An exposed β-strand edge poses a particular chemical problem. Its backbone offers hydrogen bonds that water already satisfies, so a binder has to replace that water in just the right geometry while fitting its side chains to the surface on either side. Our target, a bacterial Pleckstrin homology domain-containing protein, presents such an edge next to a helix.

Here is the target: MGLFDGLMGNASEVKVEDVKKEFGNLLIQNEKIEKAYKLIRDLFIFSNKRLILIDKQGMTGKKIEYHSIPYKNITHFSIETAGTFDLDAELKIWVSGMSEPIGKTFNKQLNIYDVHAVLANYVLTEK

And here is our starting design, a 64-residue minibinder: DPRIIIHFDVRKLELIVSFPKEGAEIVRKLMGGLENIRKEALKKKGKNIRIIYKKVKKNPKLSQ

Computed backbone of the complex, before any changes:
């Protein structure tokens, strides 16, 4: 049970326009990408409807896995930081129906508290 | 370095901040942002989040 986090990731907020150009075909009606964060091999996409996780895997990087997580299926999430904001942060997301949480390590250059706030805002929709 | 854990239980509407004494000033700086999360949830959805600050003797550990 190992999370893929052995690389020095530089999780960065990316331009929504760039993400929409590459992945906009995944969106449904009235769905807009609002924020996205890029790790070394992963992309976290926050839409107004769901969290979309894109994992670029494969020997050539051409295999792309899409994981669509409705916000209402997220039951818990937590972050751990080394309180000075100068070390890597860890995020864990628990999803209903999954046996293990999704875990990602974020680089200190990305404000993990901004990611936490974005996630909280969407998870706390009326449903 | 002190470690700070911010854990949110969506069903209980509880946001638990765990920190050692050495992290208290850092937590104080985070309080504004956490209160904004509470305010937005109440205003937009009518959901009242309890924010619980847990001071611990030594660095908290992530569950699992």
């Amino acid at each position: 049970m190992g999370l893929f986090d052995g690389l020095m990731g530089n999780a960065s907020e990316v331009k929504v326009e760039d993400v929409k150009k590459e992945f906009g075909n995944l969106l449904i009606q009235n769905e807009k990408i609002e924020k996205a964060y890029k790790l070394i091999r992963d992309l976290f996409i926050f839409s107004n409807k769901r969290l979309i996780l894109i994992d670029k895997q494969g020997m050539t990087g051409k295999k792309i896995e899409y994981h669509s997580i409705p916000y209402k299926n997220i039951t818990h999430f937590s972050i751990e930081t080394a309180g000075t904001f100068d070390l890597d942060a860890e995020l864990k997301i628990w999803v209903s129906g999954m046996s293990e949480p999704i875990g990602k390590t974020f680089n200190k250059q990305l404000n993990i508290y901004d990611v936490h706030a974005v996630l909280a805002n969407y998870v706390l929709t009326e449903k | 370095d002190p470690r700070i854990i911010i854990h949110f239980d969506v069903r209980k509407l509880e946001l638990i901040v765990s920190f050692p004494k050495e992290g208290a000033e850092i937590v104080r700086k985070l309080m504004g942002g956490l209160e904004n999360i509470r305010k937005e949830a109440l205003k937009k959805k009518g959901k009242n989040i309890r924010i619980i600050y847990k001071k611990v003797k030594k660095n908290p550990k992530l569950s699992q």

The structures and binding effects we will discuss are all computed predictions, and experiments might show something different.

At the start, the binder's I4, I6, F8 and V10 pair backbone to backbone with the target's T81, I79, F77 and T75. Binder side chains I6 and F8 reach toward the target helix, while R3, I5, H7 and D9 cover the other face of the sheet. The binder's own helix runs past target residues Y113, A117 and L124. Throughout, residues numbered above 64 belong to the target.

## Variant 1

We begin with P2->H/I6->W, which is expected to be a much weaker binder. In the starting design, P2 makes a backbone hydrogen bond with target G83, and I6 nestles against I79, Y113 and H116. The variant cannot be placed reliably on the target. Tryptophan may be too bulky for the isoleucine's space, although the proline mutation could also contribute. We keep the starting design.

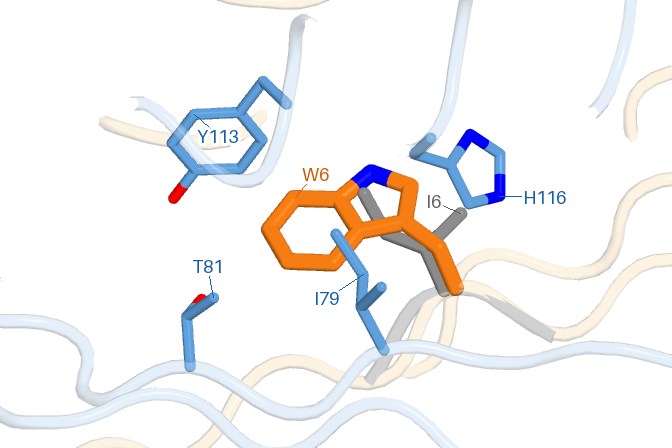
Binder mutation I6->W beside target I79, T81, Y113 and H116, with the old side chain in gray, the new one in orange and target residues in blue. Here and below, any dashes link polar atoms that lie close in one sampled model; the discussion ignores those that don't recur across predictions.

## Variant 2

With R3->S/H7->W, we expect a far weaker binder. The binder's R3 forms a salt bridge with target E80, whereas serine, short and uncharged, only grazes E80 and T81. On the strand, tryptophan keeps the histidine's contacts with target H76 and W94 but loses S78. Either loss could matter.

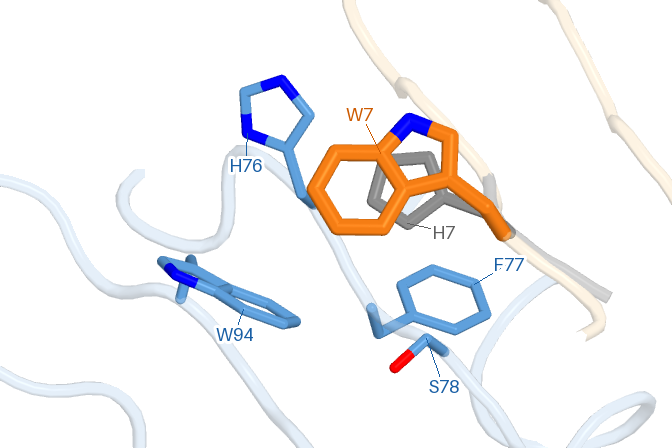
Binder mutation H7->W among target H76, F77, S78 and W94.

## Variant 3

R3->L/L34->S/K45->D is also expected to bind much more weakly. Leucine gives up the salt bridge to target E80. In the binder helix, K45 lies against target L124 and T125, but the shorter aspartate reaches only T125. Position 34 has no lasting target contact before or after, so any effect there is probably indirect.

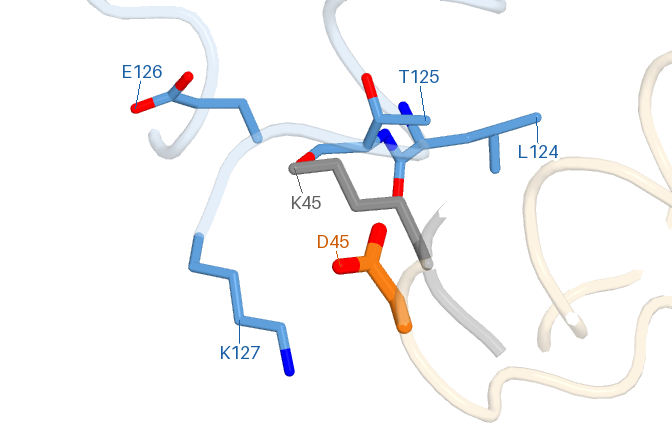
Binder mutation K45->D near target L124, T125, E126 and K127.

## Variant 4

In the binder helix, I26->R/L30->A yields what is expected to be a weaker binder. Where I26 rests on target G83, arginine hydrogen-bonds to that residue's backbone and adds a salt bridge with D86. Alanine still touches target Y113. Perhaps the new polar bonds, which must compete with water, do not repay the hydrophobic surface removed.

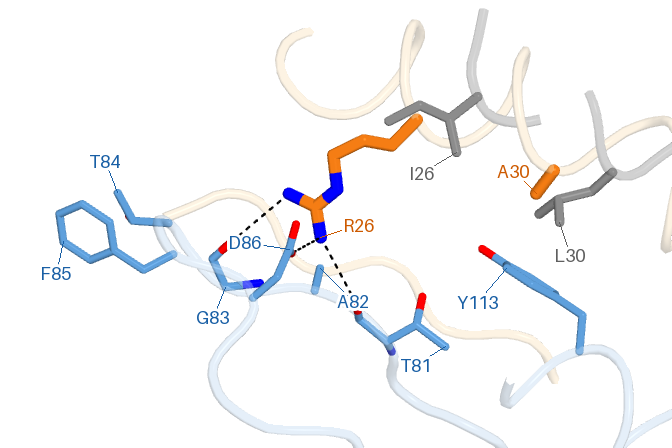
Binder mutations I26->R/L30->A with target T81 through D86 and Y113.

## Variant 5

Next comes F8->L/G23->L/S63->P, which is expected to be a stronger binder. On the strand, L8 preserves the backbone bond to target F77 and the packing with F77 and L124, and it adds A120. A branched side chain may suit this hydrophobic patch better than a flat ring. In the loops, L23 now reaches target G83, while P63 loses the serine's faint contact with W94.

Elsewhere, binder R3, A41 and K44 settle against target T81, L124 and T125, respectively, although V10 lets go of F77. We cannot credit any one mutation, and all three carry forward in the best design so far.

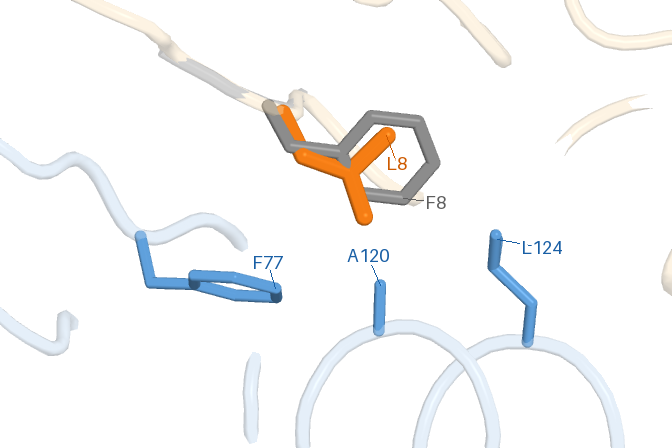
Binder mutation F8->L beside target F77, A120 and L124.

## Variant 6

Against this new reference, R3->S/D9->Y is expected to be a much weaker binder. R3 had supplied packing with target E80 and T81 as well as its salt bridge, while D9 only brushed T75 and H76. No dependable arrangement emerges for the variant. Losing the charge pair is a plausible cause, as is adding a large ring at the strand's end.

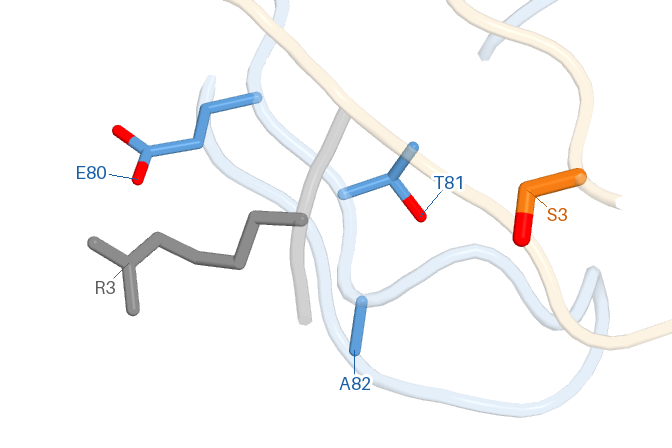
Binder mutation R3->S, overlaid on the earlier design's pose, near target E80, T81 and A82.

## Variant 7

For I5->K/I6->N/L34->E, the prediction is a far weaker binder. Beforehand, I5 leans on target E80, I6 sits against I79, Y113 and H116, and L34 skims H116. Afterward, the binder's placement is uncertain. Lysine near E80 looks attractive on paper, but burying a polar asparagine at position 6 may cost more than it could offer.

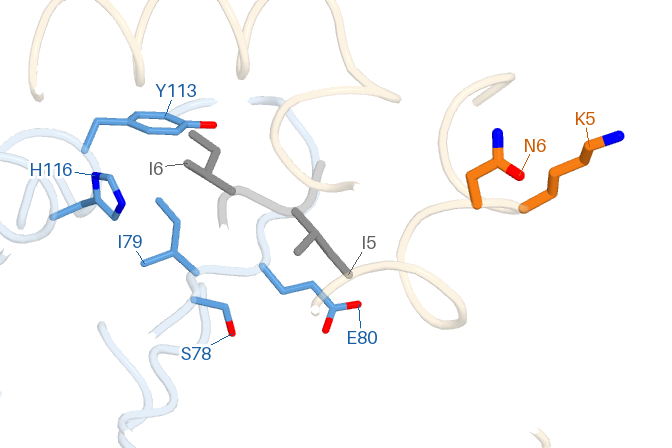
Binder mutations I5->K/I6->N, superimposed on the earlier pose, with target S78, I79, E80, Y113 and H116.

## Variant 8

Now take L23->T/I26->K/A41->S, expected to be a much weaker binder. T23 loses touch with target G83, and K26 only grazes the loop on which isoleucine rested. S41 trades packing on target L124 for contact and a hydrogen bond with N121. Binder K45 picks up L124, but I37 and K44 lose A120 and T125. Together, these polar side chains seem to be poor substitutes for nonpolar packing.

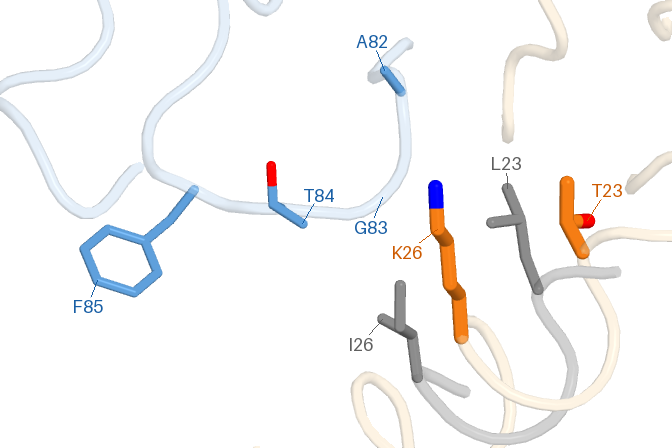
Binder mutations L23->T/I26->K beside target A82, G83, T84 and F85.

## Variant 9

D1->S/N48->K/L62->I is expected to bind about as well as the best design so far. Loop positions 1 and 48 make no steady contact in either form. I62 keeps target W94 and adds S78, to which binder H7 now hydrogen-bonds, while K44 loses T125. These exchanges bring no clear benefit, and the mutations are left behind.

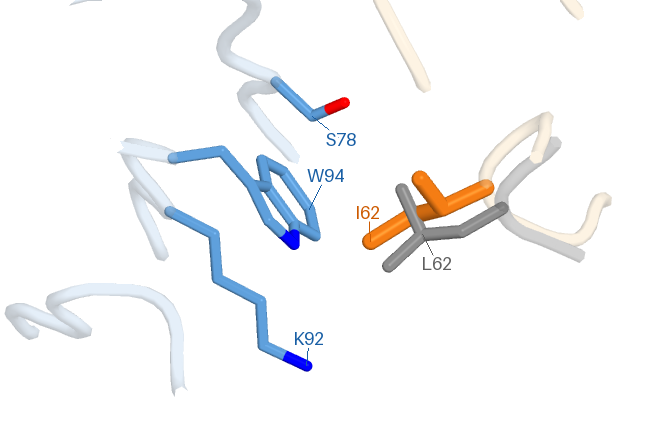
Binder mutation L62->I with target S78, K92 and W94.

## Variant 10

From I6->F/V10->I we expect a much weaker binder. Both positions keep their backbone hydrogen bonds, and I10 even adds packing with target F77 and L124. But the ring of F6 meets only Y113, giving up I79 and H116. Binder I37, A41 and K44 also lose contacts with the target helix, though K47 gains packing on L124. The extra bulk may be wedging the helices apart.

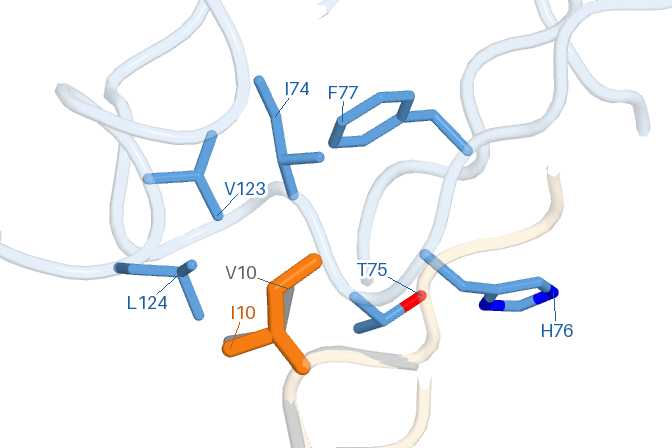
Binder mutation V10->I among target I74 through F77, V123 and L124.

## Variant 11

L30->K/K47->L leaves the expected binding strength essentially unchanged. K30 still lies against target Y113, presumably using its hydrocarbon stem much as leucine does. In the binder loop, L47 loses the lysine's hydrogen bond to the backbone of target L124 and keeps only a glancing contact. That bond may be worth little, or the mutations may offset each other. Neither is kept.

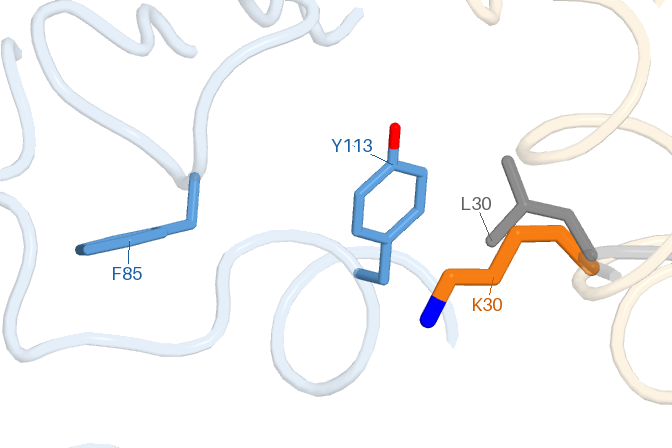
Binder mutation L30->K near target F85 and Y113.

## Variant 12

The pair I6->T/L23->V is expected to make a far weaker binder. The original residues touch target I79, Y113 and H116 from position 6, and G83 from position 23, but the variant has no convincing fit. Threonine branches like isoleucine and suits a strand, yet it is smaller and polar. This hints that strand preference alone is insufficient, with the caveat that L23 changes too.

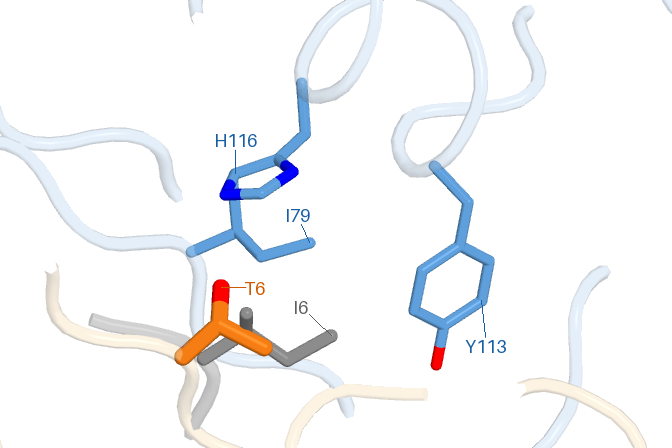
Binder mutation I6->T, placed on the earlier pose, beside target I79, Y113 and H116.

## Variant 13

Back in the helix, I37->V/K44->L is expected to be a weaker binder. I37 spans target A117 and A120, while valine, one carbon smaller, reaches only A117. Alanines project so little that the binder probably has to supply the reach. L44 maintains contact with target T125, although removing the lysine's charge might matter as well.

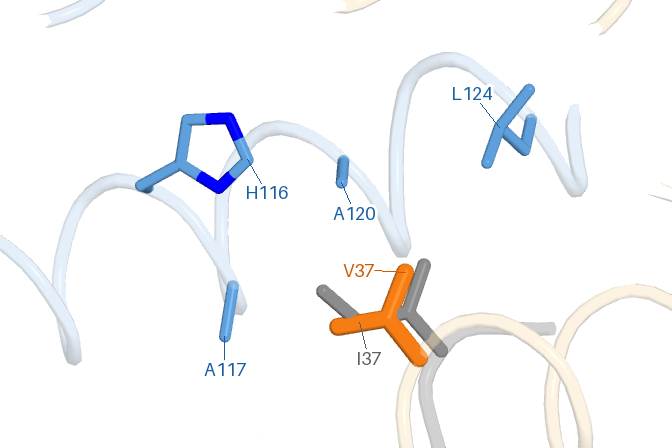
Binder mutation I37->V facing target H116, A117, A120 and L124.

## Variant 14

With L15->P/I37->K, the expectation is a much weaker binder. L15, in the binder's second strand, hardly meets target H116, and I37 covers A117 and A120. There is no trustworthy complex from which to read new contacts. Proline lacks a backbone NH and could disrupt the binder's sheet, while lysine would bring a charge to a nonpolar patch.

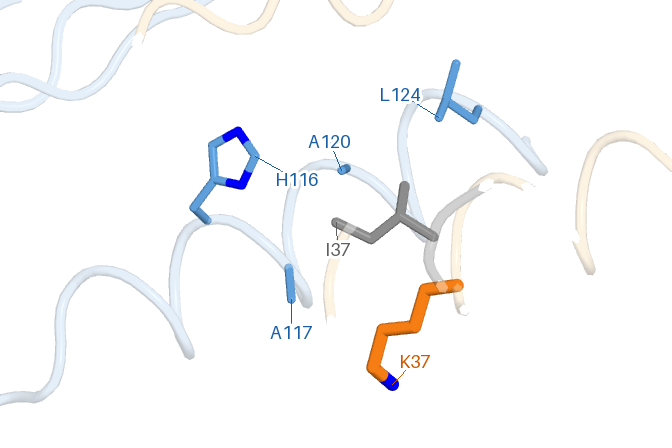
Binder mutation I37->K, overlaid on the earlier pose, with target H116, A117, A120 and L124.

## Variant 15

I4->H/V10->W is expected to bind far more weakly. These positions bracket the paired strand: I4 bonds to the backbone of target T81 and touches G83, while V10 bonds to T75 and packs with T75 and V123. The variant finds no well-defined position. Tryptophan may crowd one end while the more polar histidine unsettles the other.

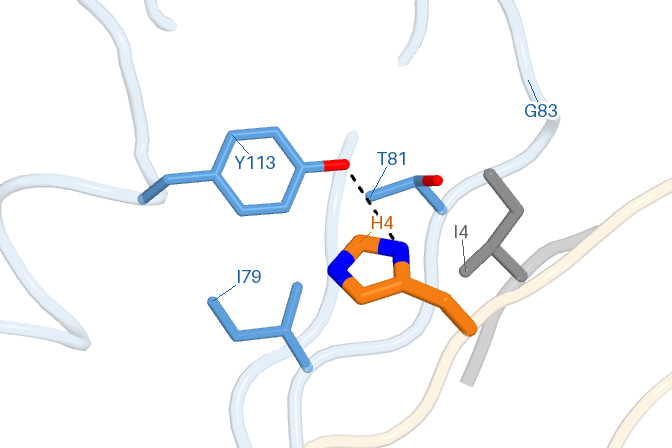
Binder mutation I4->H near target I79, T81, G83 and Y113.

## Variant 16

For E40->N/L62->V, we expect a stronger binder. Helix position 40 only skirts target N121 and T125, before and after. V62 keeps target W94 and adds S78, binder H7 exchanges packing on S78 for a hydrogen bond, and R11 gains contact with H76.

Recall that isoleucine at 62 makes similar contacts in variant 9 without a predicted gain, so contacts alone do not explain this result. Valine's smaller size or the removal of charge at 40 could contribute. Both mutations join the best design so far.

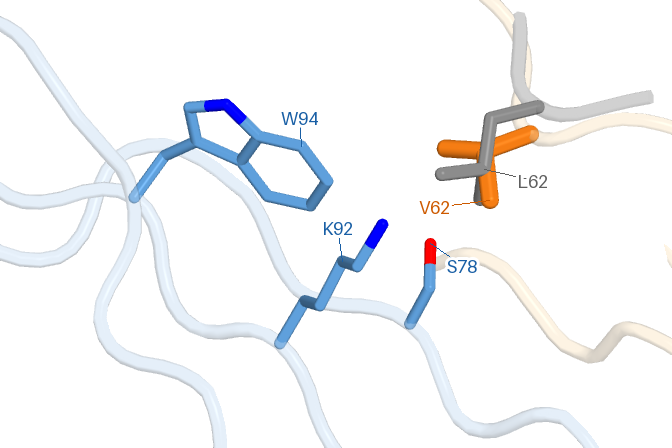
Binder mutation L62->V beside target S78, K92 and W94.

## Variant 17

Built on that design, D9->G/A41->M is expected to be a much weaker binder. Before the mutations, D9 rests against target H76 and A41 against L124; after them, the docking is unreliable. Glycine may loosen the strand, and methionine may be too long for the gap between the helices.

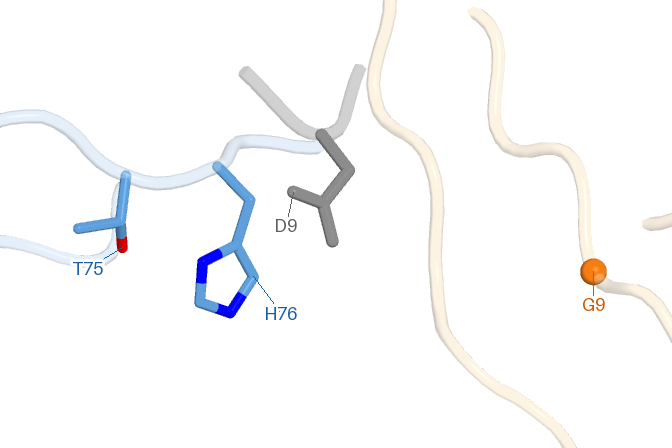
Binder mutation D9->G, superimposed on the earlier pose, near target T75 and H76.

## Variant 18

D9->N/K44->S gives what we expect to be a weaker binder. N9 only brushes target T75 and H76, and the short S44 scarcely reaches T125. Binder R11 also loses T75 and H76, and V62 loses S78, although H7 and K47 gain packing on S78 and L124. The aspartate's charge may help organize this end of the strand, or the lysine's length may be what is missed. Neither mutation is retained.

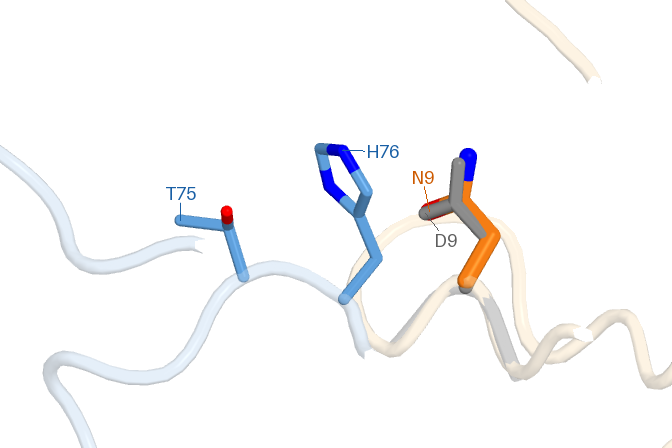
Binder mutation D9->N with target T75 and H76.

## The design and its target

The best design overall is variant 16, which carries F8->L/G23->L/E40->N/L62->V/S63->P. It is expected to be a much stronger binder than the starting design, and its interface is predicted with confidence.

Its sequence is: DPRIIIHLDVRKLELIVSFPKELAEIVRKLMGGLENIRKNALKKKGKNIRIIYKKVKKNPKVPQ

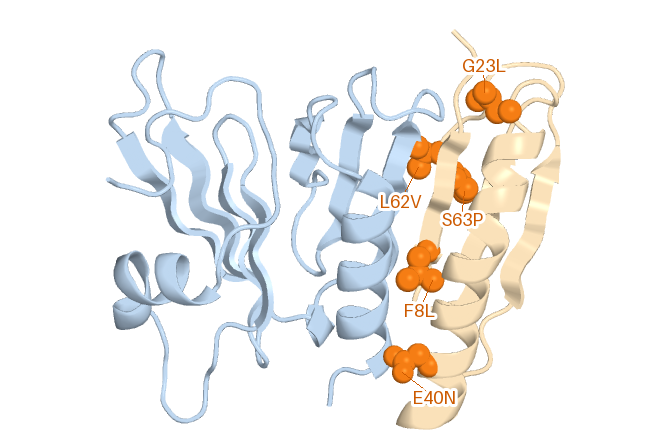
The whole final complex, with the target in pale blue, the binder in pale orange and the side chains that differ from the start as orange spheres.

So what does this target want? Because the mutations always come in groups, preferences at single positions remain inferences. The predictions favor a binder that extends the target's sheet, with positions 4, 6, 8 and 10 bonded to the backbone of target T81, I79, F77 and T75. They favor medium-sized aliphatic side chains there: isoleucine at 4 and 6, leucine at 8 and valine at 10. On the sheet's more polar face, they favor arginine at 3 for target E80, histidine at 7 for H76 and S78, aspartate at 9 beside H76, and a compact valine at 62 against S78 and W94.

Along the binder helix, the favored arrangement has isoleucine at 26 on target G83, a side chain with some hydrocarbon length at 30 on Y113, isoleucine at 37 across A117 and A120, a small alanine at 41 against L124, and long lysines at 44 and 45 reaching T125.

The predictions argue against aromatic or polar residues at binder position 6, extra bulk at 10 or 41, loss of the arginine at 3, a shorter or charged residue at 37, and proline or glycine within the strands. Across this site, they favor preserving close nonpolar packing over trading it for a new hydrogen bond or salt bridge.